# Mutating a minibinder against a Volvox MAGE domain protein

The target is a MAGE domain-containing protein from Volvox carteri f. nagariensis.

Target sequence: MAAKVLKGYLFEAVMHAALATGGKFDVLPLDPKTLERGKEEKLDIPECKQYNIFTDNEVHGMMSTKMDTYLRPKSSNFPVIDALMVLAMYLFQMTVSAMKEINADDLEDVFKRLGISAPGQEGRQPSLYFVVDPSIYNKFKVRAGTKKRKACEEREAAWPPDPKKHERSANTRLYILRGCSSCSPGGSTG

Starting binder: LSVDEELRELRRLERRVLAVAAPYERLVESKMSPENRRRLERYMRERRREIRREYRRVVREIRRRA

Computed backbone of the complex, before any changes:
């Protein structure tokens, strides 16, 4: 319990290594409106030949780097994502928690900061992967967050995206990705 | 678990976290420009400091509860 933050650091370090190396991973697609799990699929991630750490000042240009690049924000407080891959426009959020909330405004803002164009101009379709510890993979939940309505004190759901307001987020595929065991460096990927 | 057992388990966890970073650095080092290698070095130094701070915080919490 008290060591959850340290366990999170371990898992994150393992998963950065595993994802940048590439391989085959188990994923569960999520319905973009209901966030319900679909049928398990295999994801084939090619090895990234380049690895960059970017600062807040550099965020806008990151999707223009080489296609085989694995990108990490320098800031530990960067919103929504812990890493991304340029080639397939894969975004990753790593967690040891059994539940995460998703917010369309936050995701849309991240896309805009990265310089990702609206779907009509960008040919690549983004994917957001919730990378989770294997022990929670089958029970991990993604839920809509809440946000305050400006005109009143009422709260409303922060998901699903409004296709006109959250164009990039509405075009994003969502998945849960089975992570590697944090107890074994370079552990098997399945 | 006793306090001593908790502290030993916490120390093992800290060592594993710190040990996992080094193989990753070796794996990707040849894939980086000199500028990005310096950024990785700075990032890893900062991350190791954060890990050690968190370790010390948890030690204090375990001892406070004892």
């Amino acid at each position: 319990m008290a060591a959850k933050v340290l366990k999170g650091y371990l898992f994150e370090a393992v998963m950065h290594a595993a994802l940048a190396t590439g391989g085959k991973f188990d994923v569960l697609p999520l319905d973009p409106k209901t966030l319900e799990r679909g049928k398990e699929e295999k994801l084939d991630i090619p090895e990234c030949k380049q690895y960059n750490i970017f600062t807040d000042n550099e965020v806008h240009g990151m999707m223009s780097t080489k296609m085989d690049t694995y990108l990490r924000p320098k800031s530990s407080n960067f919103p929504v994502i812990d890493a991304l891959m340029v080639l397939a426009m894969y975004l990753f959020q790593m967690t040891v928690s059994a539940m995460k909330e998703i917010n369309a405004d936050d995701l849309e803002d991240v896309f805009k900061r990265l310089g990702i164009s609206a779907p009509g101009q960008e040919g690549r379709q983004p994917s957001l992967y919730f990378v989770v510890d294997p022990s929670i993979y089958n029970k991990f939940k993604v839920r809509a967050g809440t946000k305050k309505r400006k005109a009143c004190e009422e709260r409303e759901a922060a998901w699903p995206p409004d296709p006109k307001k959250h164009e990039r987020s509405a075009n994003t595929r969502l998945y849960i990705l089975r992570g590697c065991s944090s107890c074994s460096p370079g552990g098997s990927t399945g | 678990l006793s306090v001593d057992e908790e502290l030993r388990e916490l120390r093992r966890l800290e060592r594993r976290v710190l040990a996992v970073a080094a193989p990753y650095e070796r794996l990707v080092e040849s894939k980086m420009s000199p500028e990005n290698r310096r950024r990785l070095e700075r990032y890893m130094r900062e991350r190791r400091r954060e890990i050690r701070r968190e370790y010390r915080r948890v030690v204090r919490e375990i001892r406070r509860r004892a």

All structures and binding effects here are a prediction model's presumably reasonable guesses, not measurements.

## Step 1: I51V and Y55H

In the binder's second helix, I51 packs against target Y9, while Y55 has no steady contact. The pair is predicted to be tolerated, with no real gain, so the starting design remains the running best. V51 keeps target Y9 and adds L6, which H55 only grazes. Valine seems large enough for this hydrophobic spot.

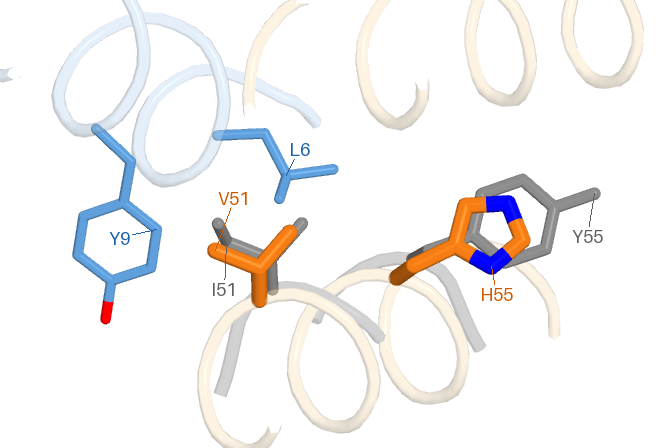
I51V and Y55H beside target L6 and Y9, with old side chains gray, new ones orange and target residues blue. Dashes in these pictures mark polar contacts in a single prediction; a bond that most other predictions lack is treated as absent in the text.

## Step 2: L13Y, K31Q and E50I

Binder L13, in the first helix, rests on target A3 and L6. K31, in the connecting loop, forms a salt bridge with target E47 and a hydrogen bond to the C48 backbone. E50 brushes target S76.

Predicted affinity falls, and the mutations are dropped. No reliable pose emerges. Glutamine cannot form the salt bridge, but any of the three could be responsible.

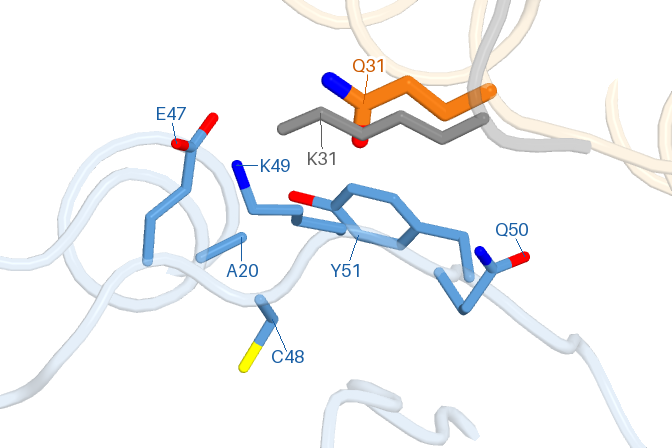
K31Q near target E47, C48, K49 and Y51.

## Step 3: K31H

Now only the loop lysine that pairs with target E47 changes. This is predicted to be damaging, and K31 stays. The pose is again uncertain. Histidine is shorter and mostly neutral, so it probably cannot replace lysine's long reach and positive charge.

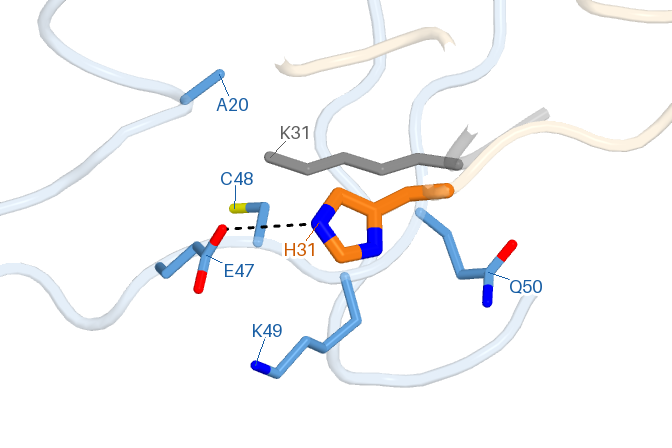
K31H near target E47, C48 and K49.

## Step 4: L40M

Binder L40, in the second helix, packs against target I53. Predicted affinity rises with methionine, making this the running best. M40 touches target Y51, I53 and R72 only lightly, and binder V17 loses target Y9. A flexible side chain may fit more easily, but the contacts do not explain the gain.

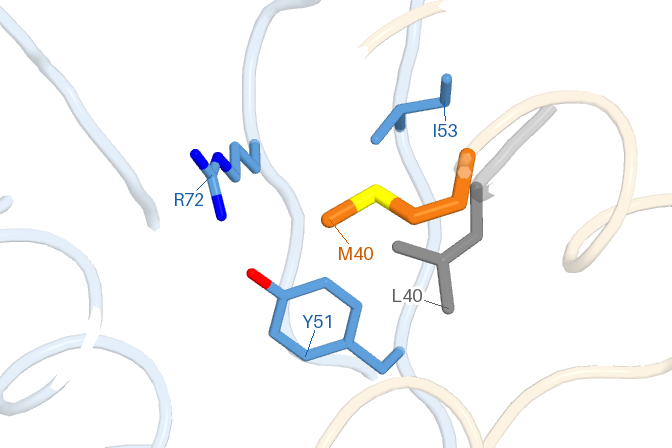
L40M among target Y51, I53 and R72.

## Step 5: K31H, Y43H and R47K

Binder K31 holds target E47, C48, Y51 and A20. Y43 lies against target I53 and K74, and R47 forms a salt bridge with target E12 and touches S76.

The combination is predicted to be severely damaging and is discarded. There is no trustworthy pose. K31H, already harmful alone, is the natural suspect, though the others may contribute.

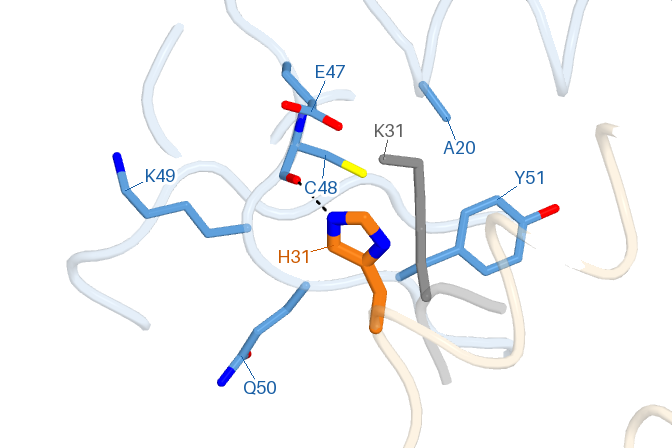
K31H beside target E47, C48 and Y51.

## Step 6: N36Q and M40I

Binder N36 hydrogen-bonds to target N52, and M40 skims target Y51, I53 and R72. Predicted affinity drops, so neither mutation is kept.

The binder shifts, rearranging its first helix's contacts. Q36 only grazes target Y51 and N52, while I40 packs on I53. Stiff, branched isoleucine may fit less well than methionine, but the two effects cannot be separated.

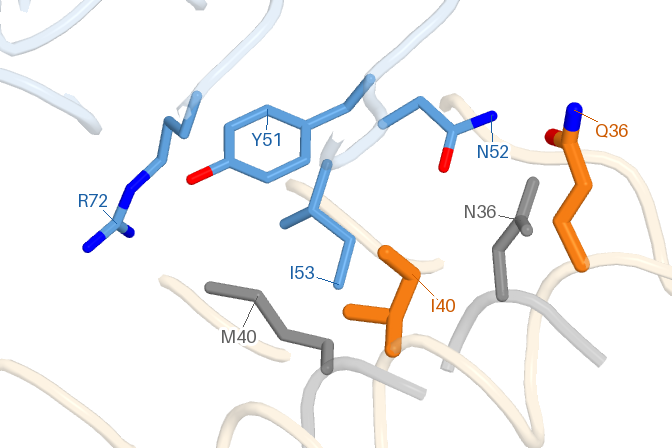
M40I and N36Q near target Y51, N52, I53 and R72.

## Step 7: P23H, Y43H and V58L

Binder P23 has no steady contact, Y43 packs against target I53 and K74, and V58 meets target M1 and A2. Together the mutations are predicted to be advantageous, and all enter the running best.

In a shifted pose, H43 keeps target I53 and hydrogen-bonds to R72, while L58 reaches target A3 and L6. H23 stays out of the interface, though removing a proline may steady the first helix. Any of these could account for the gain.

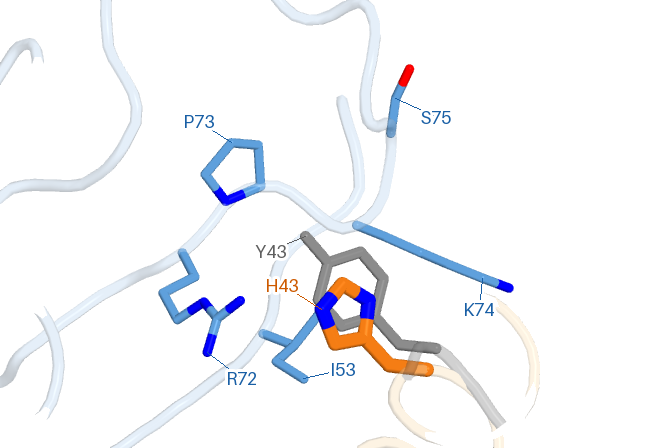
Y43H beside target I53, R72 and K74.

## Step 8: Y24W and N36L

Binder Y24 sits on target A17, and N36 hydrogen-bonds to target N52 and the Y51 backbone. Predicted affinity falls, leaving the running best unchanged.

W24 spreads over target H16, A17 and R72, but L36 merely packs on N52, and binder K31 loses its backbone bond to target Y51. Leucine's side chain cannot hydrogen-bond, which may outweigh any extra packing by tryptophan.

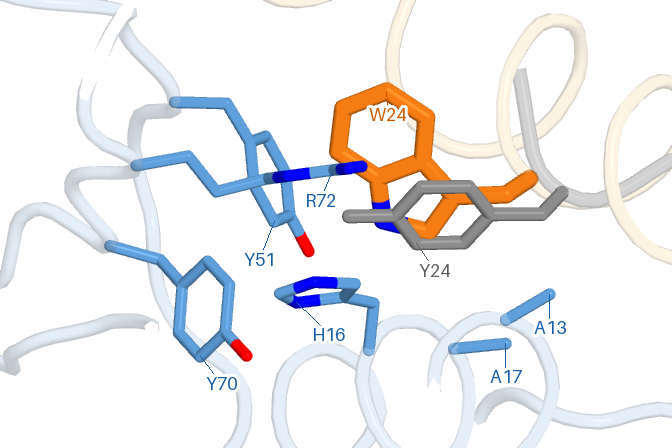
Y24W against target H16, A17 and R72.

## Step 9: V17I and M32Q

Binder V17 contacts target Y9 and L10, and M32, in the loop, lies on target Y51. Predicted affinity rises, and both mutations are carried forward.

I17 adds target L6, and binder L10 settles onto target A2, A3 and L6. Q32 barely meets target Y51, and K31 loses its bond to the target C48 backbone. Fuller packing on the target's hydrophobic helix is a plausible cause, although V17I is not tested alone.

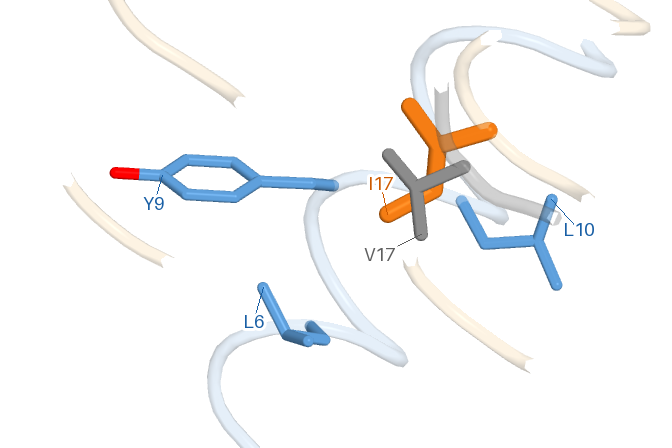
V17I against target L6, Y9 and L10.

## Step 10: R16A, V28F and M40L

Binder R16 leans on target L10, V28 on target Y51, and M40 on target N52 and I53. The set is predicted to be damaging and is left behind.

A16 still touches target L10, F28 moves to A20, and L40 to Y51. Binder K31 loses its packing and backbone bond with target Y51, so the bulky phenylalanine may disturb the loop. Undoing the favorable L40M could also matter.

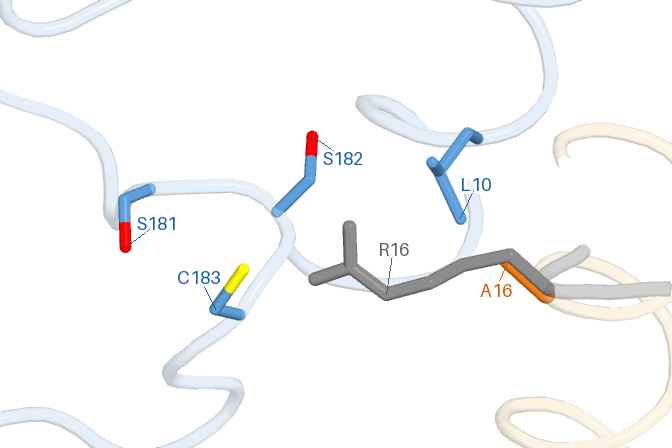
R16A near target L10, S182 and C183.

## Step 11: K31E

Binder K31 pairs with target E47, and also packs and shares a backbone hydrogen bond with target Y51. With glutamate, predicted affinity falls sharply, so lysine is retained. No convincing pose is found. The reversed charge presumably repels target E47, consistent with the losses seen whenever this lysine is replaced.

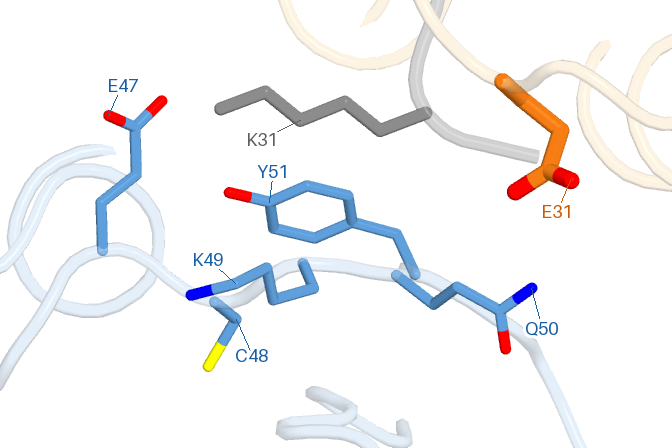
K31E, laid onto the earlier design's pose, near target E47, C48 and Y51.

## Step 12: A21L and N36Q

Binder A21 has no steady contact, and N36 hydrogen-bonds to target N52. This pair is predicted to be advantageous and becomes the running best.

L21 brushes target A13. Q36 hydrogen-bonds to target Q50 while packing on N52. Binder K31 regains the target C48 backbone, and Q32 takes over bonding to the Y51 backbone. The longer amide may suit this polar strand, but N36Q also figured in the loss at step 6, so its value may depend on its surroundings.

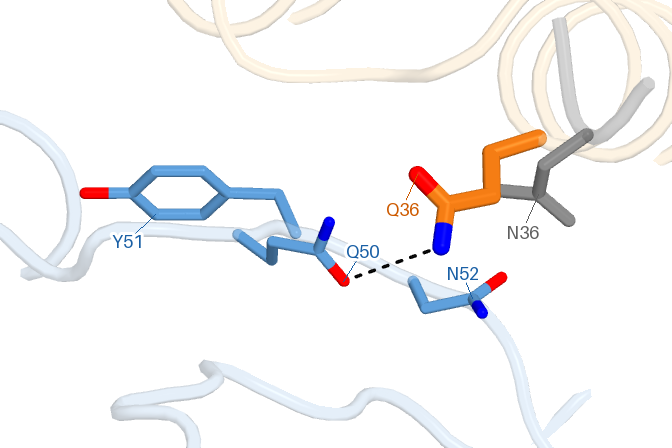
N36Q beside target Q50, Y51 and N52.

## Step 13: I17K and Y24W

Binder I17 nestles among target L6, Y9 and L10, while Y24 covers target H16, A17, A20 and R72. Predicted affinity plunges, and both mutations are rejected. The pose becomes unreliable. Burying lysine's charge in a hydrophobic patch is the likeliest problem, though tryptophan may add to it.

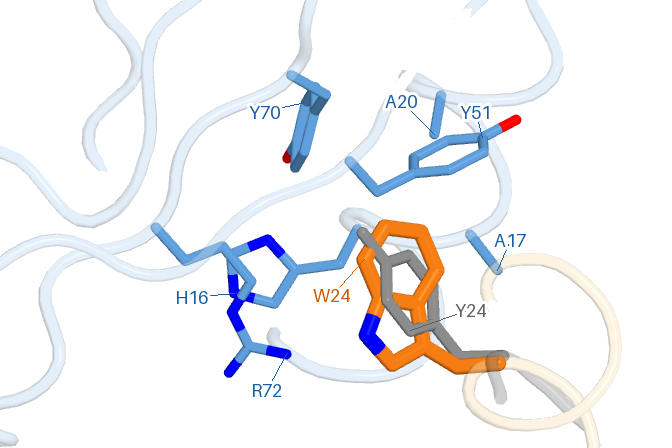
Y24W near target H16, A17, A20 and R72.

## Step 14: L27A and E54D

Binder L27 packs on target A17 and A20, and E54 on target Y9. The changes are predicted to be tolerated but bring no improvement, so they are not adopted.

A27 loses steady contact, while D54 keeps the packing on target Y9 and adds a hydrogen bond to it. Either both changes matter little or they offset each other.

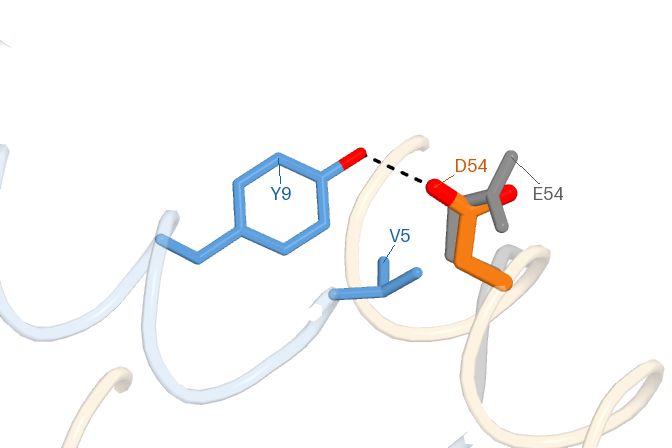
E54D beside target V5 and Y9.

## Step 15: Y24D and V28Y

Binder Y24 lies across target H16, A17, A20 and R72, and V28 touches target Y51. The pair is predicted to be damaging, and the running best stands.

D24 only skims target A13 and A17. Y28 packs on and hydrogen-bonds to target Y51 and A17, the latter through its backbone. These additions apparently do not make up for trading a broad ring for a small charged group.

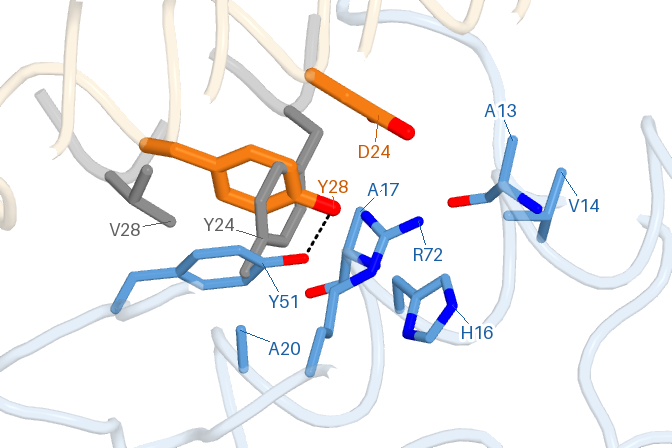
Y24D and V28Y near target A13, H16, A17, Y51 and R72.

## Step 16: H43E and Y55W

Binder H43 rests on target I53 and K74, while Y55 grazes target L6. Predicted affinity declines, and neither mutation is kept.

E43 forms a salt bridge with target R72 but gives up the ring's packing, and W55 finds no steady partner. An exposed salt bridge may be worth less than the packing it replaces.

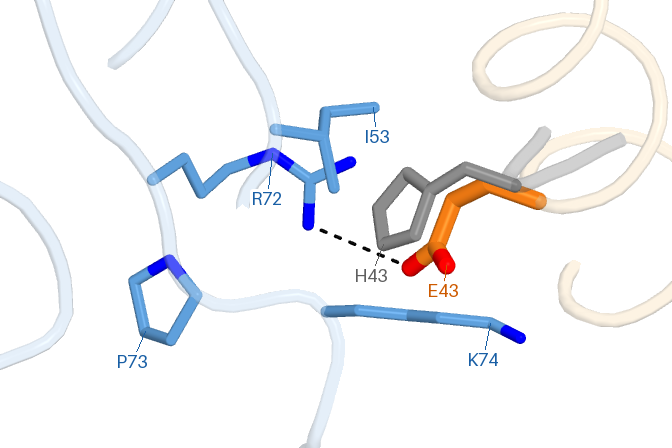
H43E among target I53, R72 and K74.

## Step 17: L10Y, L13E and E50K

Binder L10 packs on target A2, A3 and L6, and L13 on target A3, L6 and K7. E50 just reaches target S76. The trio is predicted to be strongly damaging and is discarded.

Y10 barely touches target A3, and E13 has no steady contact. K50 meets target Y9, but binder I17 loses it. Losing the leucines' hydrophobic grip probably dominates.

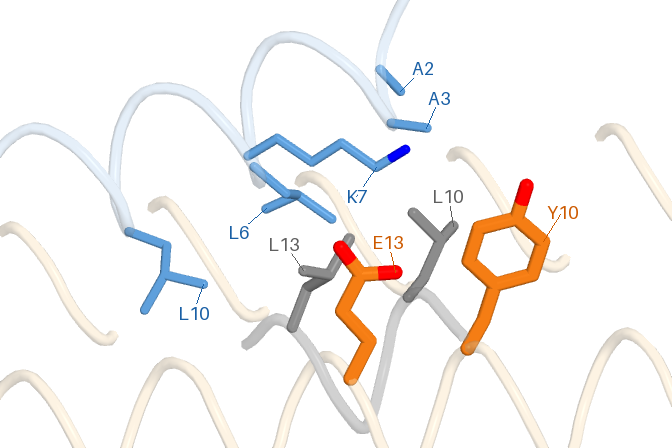
L13E and L10Y near target A2, A3, L6 and K7.

## Step 18: Y24F and R39N

Binder Y24 contacts target H16, A17, A20 and R72. R39 forms a salt bridge with target E58 and hydrogen-bonds to the I53 backbone. Predicted affinity falls, and both original residues stay.

F24 keeps target H16 and A17 and adds Y51, whereas N39 only brushes target N52 and I53. Losing arginine's polar links is a likely cause, though the missing tyrosine hydroxyl may also count.

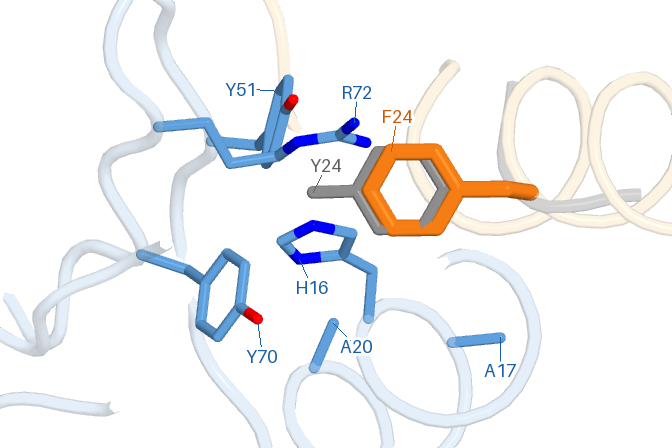
Y24F near target H16, A17, Y51 and R72.

## What this target wants from a binder

The best design overall comes from step 12 and carries V17I, A21L, P23H, M32Q, N36Q, L40M, Y43H and V58L. Its predicted affinity is far higher than the start's, and its interface is modelled with confidence.

Final binder: LSVDEELRELRRLERRILAVLAHYERLVESKQSPEQRRRMERHMRERRREIRREYRRLVREIRRRA

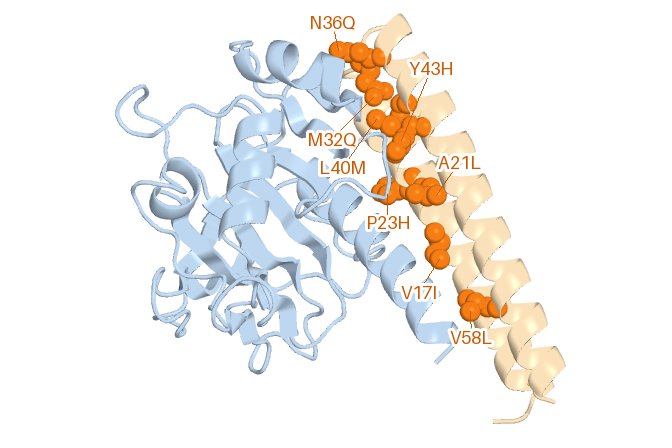
The final complex, with the target pale blue, the binder pale orange and the side chains that differ from the start as orange spheres.

Along the target's first helix, the predictions favor aliphatic side chains: binder L10, L13, I17 and L58 cover the patch formed by target A2, A3, L6, Y9 and L10. Further along, tyrosine at binder position 24 covers target H16, A17 and A20. Every variant replacing it fares worse, although each also has another mutation.

Around the target's strand and adjoining loop, the predictions favor long polar side chains. Binder K31, paired with target E47, is the best-supported requirement. R39 reaches target E58, and glutamines at binder positions 32 and 36 hydrogen-bond to target Y51 and Q50. Beside target I53, methionine is preferred at binder position 40, and histidine at 43 fits well.

The predictions argue against replacing K31 and, less directly, against charges at binder positions 13, 17 and 24, large rings at 10 and 28, and shortening R39. Binder positions 27, 51 and 54 appear more forgiving of smaller side chains.